# Mutating a minibinder against the Fe2+/Zn2+ uptake regulation protein

The target was the Fe2+/Zn2+ uptake regulation protein from Pseudomonadota.

Target sequence: MSLTVHQQRVWSLLQQAEGPMSAYALLEHLRTDGFNAPTQVYRALEKLARQGLVHRLESLNAYVACREDGCDAGDFKAYAICDHCGRVEESARADLGRDLRQWMDGQDFKLQRPVIELHGICRGCDPDRQGQD

Starting binder: SEEEIRKEAETYFKELLSKKGYEVDVFIDYEDDEPDVVVEVFTNKPEPWDKSEFYEAIKEFSEKHDGANIEIAVFFGDNPEDRGYKLIKPNN

Predicted structure:
């Protein structure tokens, strides 16, 4: 399924971004590209998310482009967020997803959509690691 | 025409909603076949607000304008750079 012009521009901007962008930040960057109303950004983001092309980071109310392997909500992907530089690393582990599902089955709860956001400091921003050499 | 329905919607929704403290702007998304008009509503109120007035306004306008498909996008909260967002659709 092809993307509309607005969807393509939002997705391209997120693919080029160094970190997550809020809907407000996306709108400000895209005003010269024919985006005049915040609804245009939110509609594009909703459609991109349904297609697994972007992911909303709930703790930041901001969006990232998904890696080539996709952001399928059922994949139990975790997002490691550096609180210092804003870098986000997407990680998926099949054993973690399986363990979480088994744990929830033991609680008589059908796990459908995990939200796994890990806040911390990346190696480049960690003062303890910067001083260890 | 599309501009005529936009102007009629702007008049109707501004008259109805601005008296209640909402800021209103009316928009047509030419990339989408639906809706015919998006009414953008801005408020400093947090959720929840009385959504029934939005549903009734959509119904009234749509019935008077050949069943025009209207959606209201509500941007709420007191931070204009990080407002909440809620889409109000007819019959959804």
């Amino acid at each position: 399924m092809s993307l509309t012009v607005h969807q393509q521009r939002v997705w391209s901007l997120l693919q080029q971004a160094e970190g997550p962008m809020s809907a407000y930040a996306l709108l400000e960057h895209l005003r010269t590209d024919g985006f005049n109303a915040p609804t245009q950004v939110y509609r594009a983001l909703e459609k991109l998310a349904r297609q697994g092309l972007v992911h909303r980071l709930e703790s930041l109310n901001a969006y990232v482009a998904c890696r080539e392997d996709g952001c399928d909500a059922g994949d139990f992907k975790a997002y490691a967020i550096c609180d210092h530089c804003g870098r986000v690393e997407e990680s998926a582990r099949a054993d973690l997803g399986r363990d979480l599902r088994q744990w929830m089955d033991g609680q008589d709860f059908k796990l459908q959509r995990p939200v796994i956001e890990l806040h911390g400091i990346c190696r480049g921003c960690d003062p303890d690691r910067q001083g260890q050499d | 025409s599309e501009e005529e329905i936009r102007k009629e919607a702007e008049t109707y929704f501004k008259e109805l909603l601005s008296k209640k403290g909402y800021e209103v702007d009316v928009f047509i998304d030419y990339e989408d076949d639906e809706p015919d008009v998006v009414v953008e509503v801005f408020t400093n109120k947090p959720e929840p607000w009385d959504k029934s007035e939005f549903y009734e306004a959509i119904k009234e306008f749509s019935e008077k304008h050949d069943g025009a498909n209207i959606e209201i996008a509500v941007f709420f909260g007191d931070n204009p750079e990080d407002r909440g967002y809620k889409l109000i659709k007819p019959n959804n």

All structures and binding effects described here were inferred by computation rather than measured.

## The binder's loops and sheet face

The first mutant changed N to E at position 44 and R to W at position 83. Put simply, it was predicted to stick more tightly, and it became the template for further mutations. Loop residue R83 had only grazed target Y42, whereas W83 packed against target P38 and made a backbone hydrogen bond to target N61. Position 44 made no lasting contact, though neither mutation was tested alone.

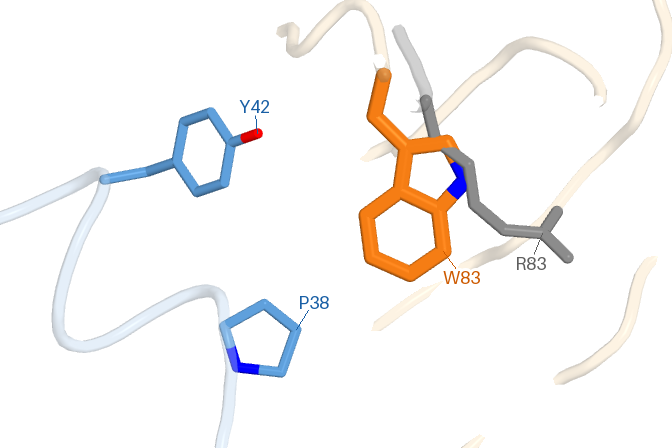
R to W at position 83 beside target P38 and Y42, with the old side chain gray, the new one orange and target residues blue. In every panel, a dashed line is a polar contact in that particular model; the text counts only contacts that most of the models share.

Next came E to S at position 31, D to Y at 32 and F to H at 75. In simulations, this mutant was predicted to bind far less favorably than the template and had no reliable pose. It gave up loop acids that had engaged target T4, H6, R43 and K47, and a nonpolar ring that had covered target P38, T39 and Y42.

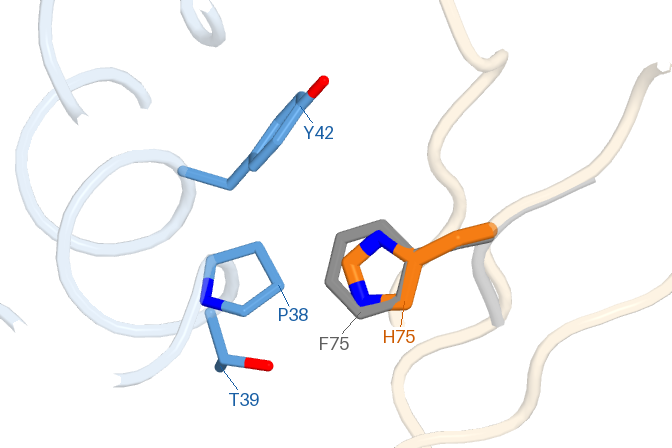
F to H at position 75, overlaid on the template's pose, with target P38, T39 and Y42.

As for F to T at positions 27 and 75 with E to T at 31, predicted binding suffered. The small threonines lost the packing of F27 against target A37, T39 and Q40, and made only glancing contacts at 31 and 75.

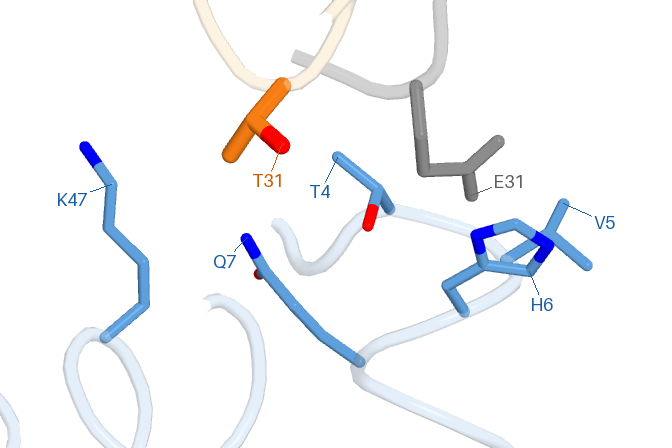
E to T at position 31, with target T4, H6, Q7 and K47.

Pairing F to H at position 75 with Y to I at 85 sent predicted binding sharply downward. Both original rings had rested on target Y42 from the sheet. No dependable pose emerged, so loss of that packing was only a plausible cause.

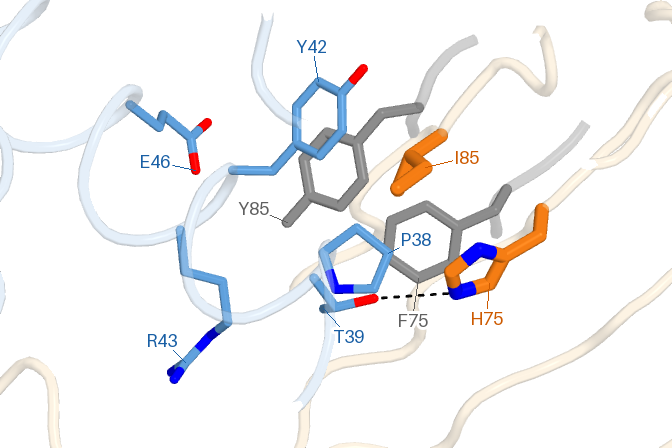
Y to I at position 85 and F to H at 75, around target P38, T39 and Y42.

Changing F to M at position 27, E to N at 40, E to L at 81 and Y to Q at 85 was expected to make a far worse binder. The complex could not be modelled confidently. Among the residues replaced, E40 had hydrogen-bonded to both the backbone and side chain of target T39, a grip that shorter, neutral asparagine might not reproduce.

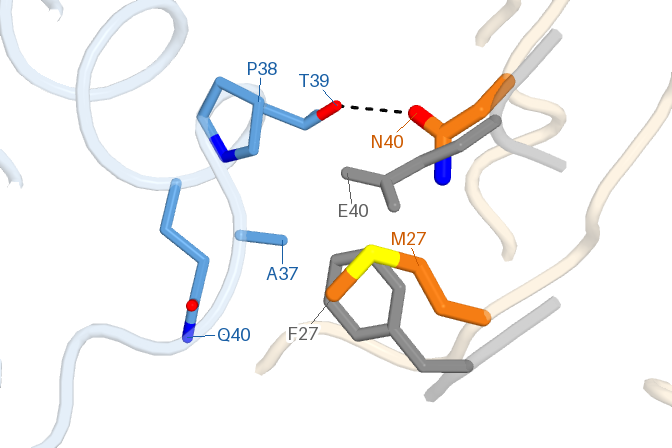
F to M at position 27 and E to N at 40, with target A37 through Q40.

## Around target R43 and P38

With E to V at position 71, the binder was predicted to bind more avidly, and this mutant became the template. E71 had formed a salt bridge with target R43, while V71 made no stable contact, so the contacts did not explain the gain. Valine's preference for strands may have helped.

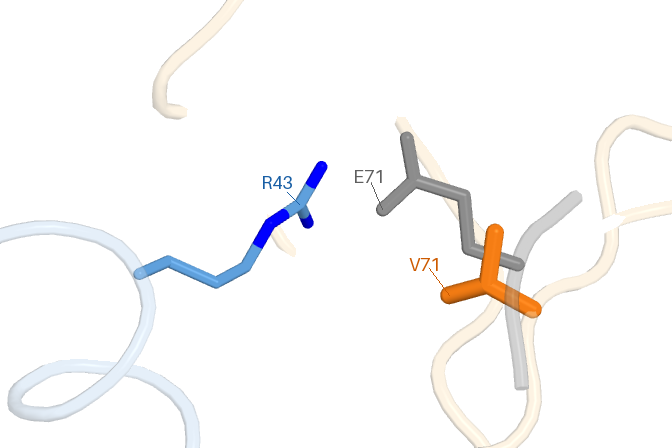
E to V at position 71, near target R43.

In plain terms, E to L at position 31 with D to E at 32 was predicted to loosen binding. L31 lay against target R43 but could not keep glutamate's hydrogen bonds to target T4 and H6. E32 retained the salt bridge to target K47 and lost that to R43.

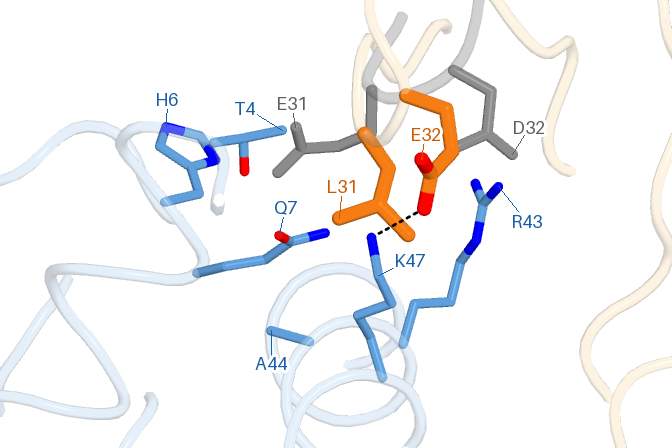
E to L at position 31 and D to E at 32, with target T4, H6, R43 and K47.

In the modelled complex, the mutant with F to I at position 42 was predicted to bind less favorably than the template. The ring had reached from the second strand to target P38, and isoleucine apparently fell short. Binder E31 also lost its hydrogen bonds to target T4 and H6.

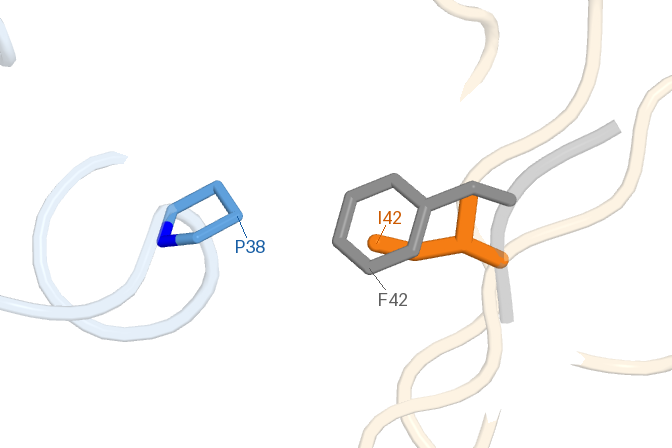
F to I at position 42, beside target P38.

## The sheet against target T39 and Y42

For V to A at position 26, D to E at 32, F to I at 75 and N to Q at 92, predicted binding improved, and all four entered the template. I75 kept only the packing against target P38, E32 merely brushed target R43, and positions 26 and 92 made no lasting contact. Elsewhere, binder D36 gained packing against target R43, and binder W83 against target Y24. These mixed changes offered no clear explanation.

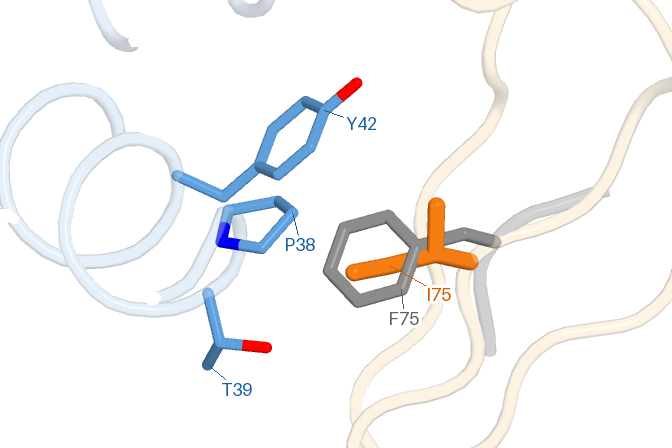
F to I at position 75, with target P38, T39 and Y42.

After I to S at position 75 and Y to N at 85, the predicted direction was steeply downward. I75 had touched target P38, and Y85 had spanned target T39, Y42 and E46. Small polar side chains presumably could not cover this surface, and no trustworthy pose was found.

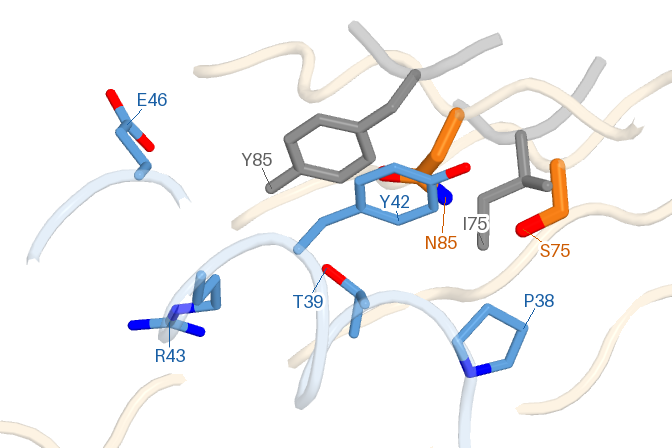
Y to N at position 85 and I to S at 75, with target P38, Y42 and E46.

A mutant combining D to Y at position 29, F to T at 42, A to T at 73 and Y to I at 85 was predicted to be a much worse binder. Its placement was uncertain. It removed the acid at 29 that had paired with target R43, and altered residues that had packed against target P38, T39 and Y42.

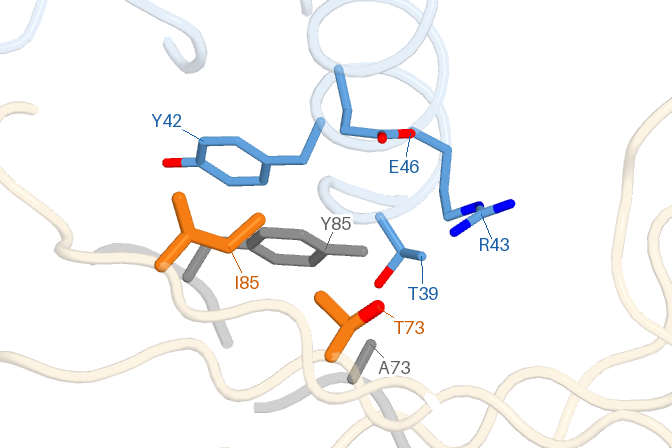
Y to I at position 85 and A to T at 73, with target T39, Y42 and E46.

With F to W at position 27 and E to R at 81, the binder was expected to bind less avidly. The bulkier W27 hydrogen-bonded to target T39 and reached R43, but left target A37. R81 stayed against target Y24 without glutamate's hydrogen bond to target S22. The new contacts apparently did not make up for the losses.

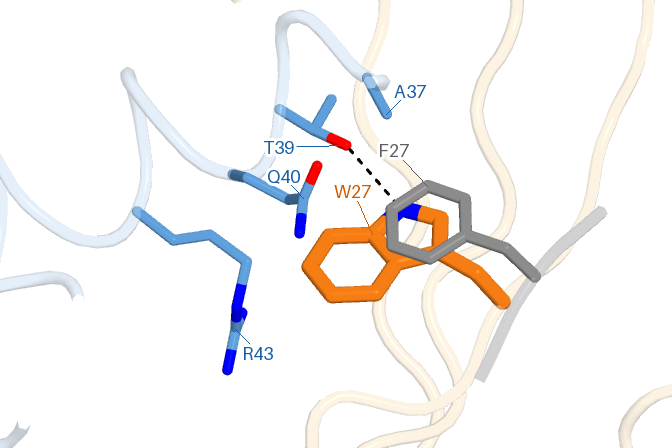
F to W at position 27, with target A37, T39, Q40 and R43.

Put simply, G to N at position 84 was expected to leave binding about as tight as before. The added side chain on the fourth strand only skimmed target Y42, R56 and N61, and it was not carried forward.

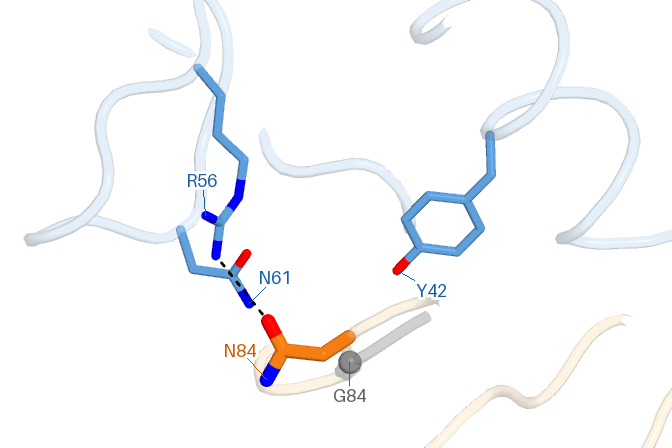
G to N at position 84, near target Y42, R56 and N61.

## The loops facing target H6 and Y24

In simulations, the mutant with E to N at positions 31 and 40 was predicted to bind far less favorably than the template. The asparagines still hydrogen-bonded to target T4 and T39, respectively. However, position 31 lost its packing against target T4 and H6, and position 40 its bond to the target's T39 backbone, suggesting that reach or charge mattered.

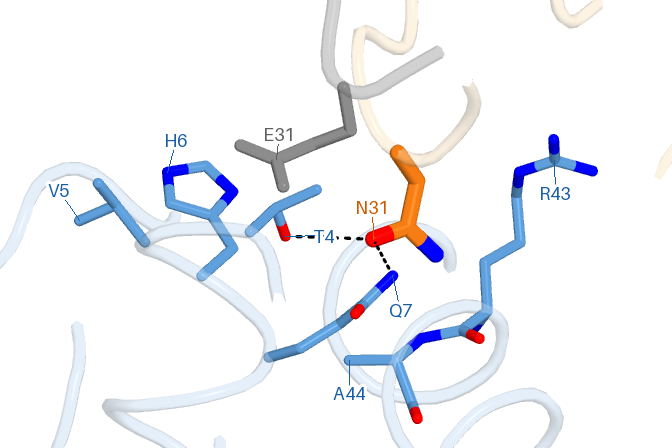
E to N at position 31, with target T4 and H6.

In the case of E to L at position 31, D to P at 33 and K to Y at 89, computed binding improved, giving a new template. L31 nestled against target H6, G34, F35 and Q40, binder P33 met target T4, and Y89 scarcely reached target R43. Leucine at 31 had faced target R43 in an earlier, poorer mutant, so its value seemed to depend on context, perhaps on proline shaping the loop.

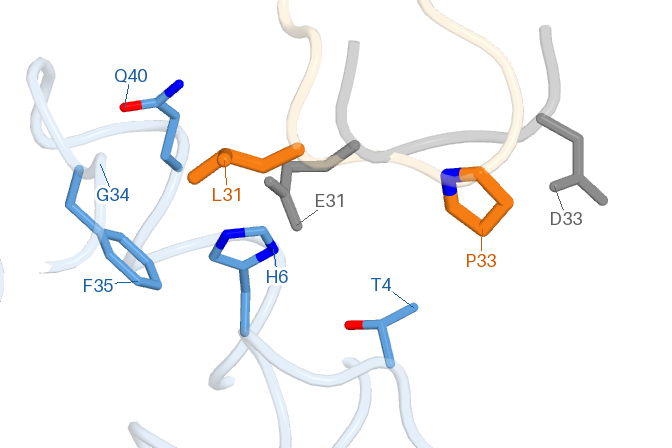
E to L at position 31 and D to P at 33, with the old binder overlaid on the new pose, beside target T4, H6, G34, F35 and Q40.

Together, F to R at position 42, E to Y at 81, D to E at 82 and L to F at 87 drove predicted binding far downward. Position 81 left target S22 and Y24, while E82 traded a backbone hydrogen bond to target N61 for a salt bridge with target R56. The binder shifted, and its E40 lost hold of the target's T39 backbone.

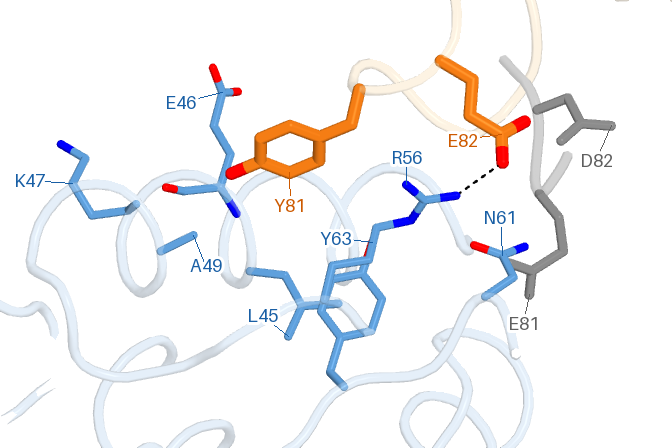
E to Y at position 81 and D to E at 82, with the old binder overlaid on the new pose, near target E46, R56, N61 and Y63.

Changing L to R at position 31, D to N at 36, I to M at 75 and E to A at 81 was predicted to give a far weaker binder. No convincing pose emerged. Possible causes included placing a charge where L31 had packed and removing the salt bridge from binder D36 to target R43.

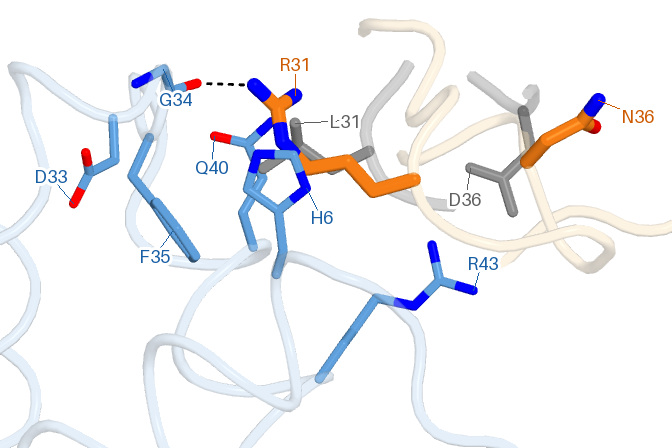
L to R at position 31 and D to N at 36, with target H6, F35, Q40 and R43.

With L to T at position 31, E to D at 32, V to Y at 71 and D to Q at 82, binding was expected to be less avid. D32 formed a salt bridge with target R43, and Y71 a hydrogen bond to target E46. These gains seemed outweighed, as T31 kept only target H6 and Q82 lost the backbone bond to target N61.

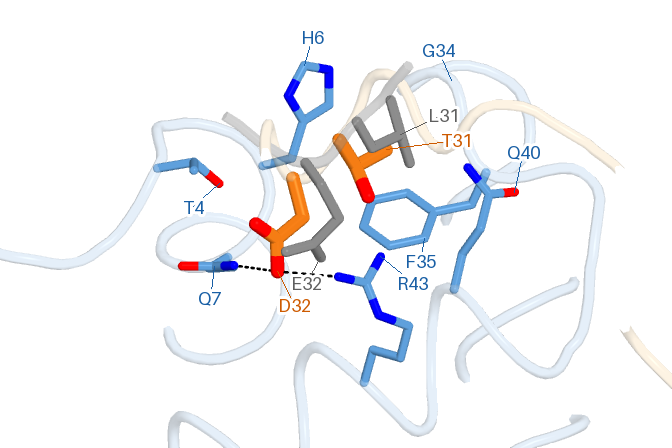
L to T at position 31 and E to D at 32, with target H6, G34, F35, Q40 and R43.

## The whole interface

The best design was the template that introduced L31, P33 and Y89. It also carried A26, E32, E44, V71, I75, W83 and Q92, and was predicted to bind far better than the starting binder.

Final binder: SEEEIRKEAETYFKELLSKKGYEVDAFIDYLEPEPDVVVEVFTEKPEPWDKSEFYEAIKEFSEKHDGANIVIAVIFGDNPEDWGYKLIYPNQ

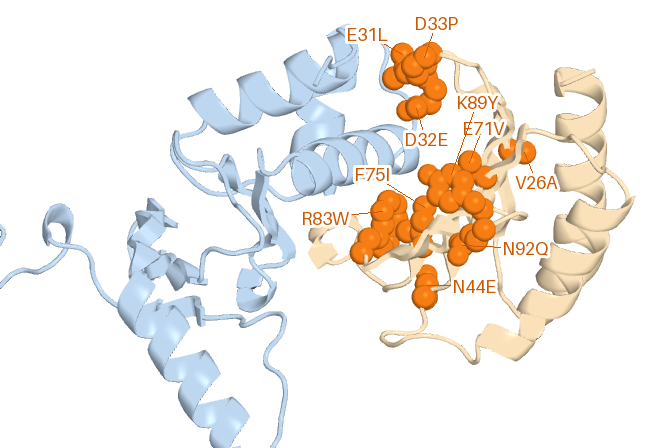
The final complex, with the target pale blue, the binder pale orange and mutated side chains as orange spheres.

The predictions favored a largely hydrophobic sheet face over target A37 to Y42: binder F27, V38, A73, I75 and Y85, with W83 alongside and E40 hydrogen-bonding to target T39. Around it, they favored acids at 29 and 36 for target R43, nonpolar L87 against target R43 and E46, and glutamate at 81 for target S22 and Y24. Nonpolar L31 and P33 suited the patch around target T4, H6 and F35.

The predictions argued against isoleucine at 42 and, from combined mutations only, against polar residues at 75, asparagine at 40 and replacing F27, E81 or Y85. An extra salt bridge did not reliably improve predicted binding, and at position 71 valine was favored over a glutamate that formed one.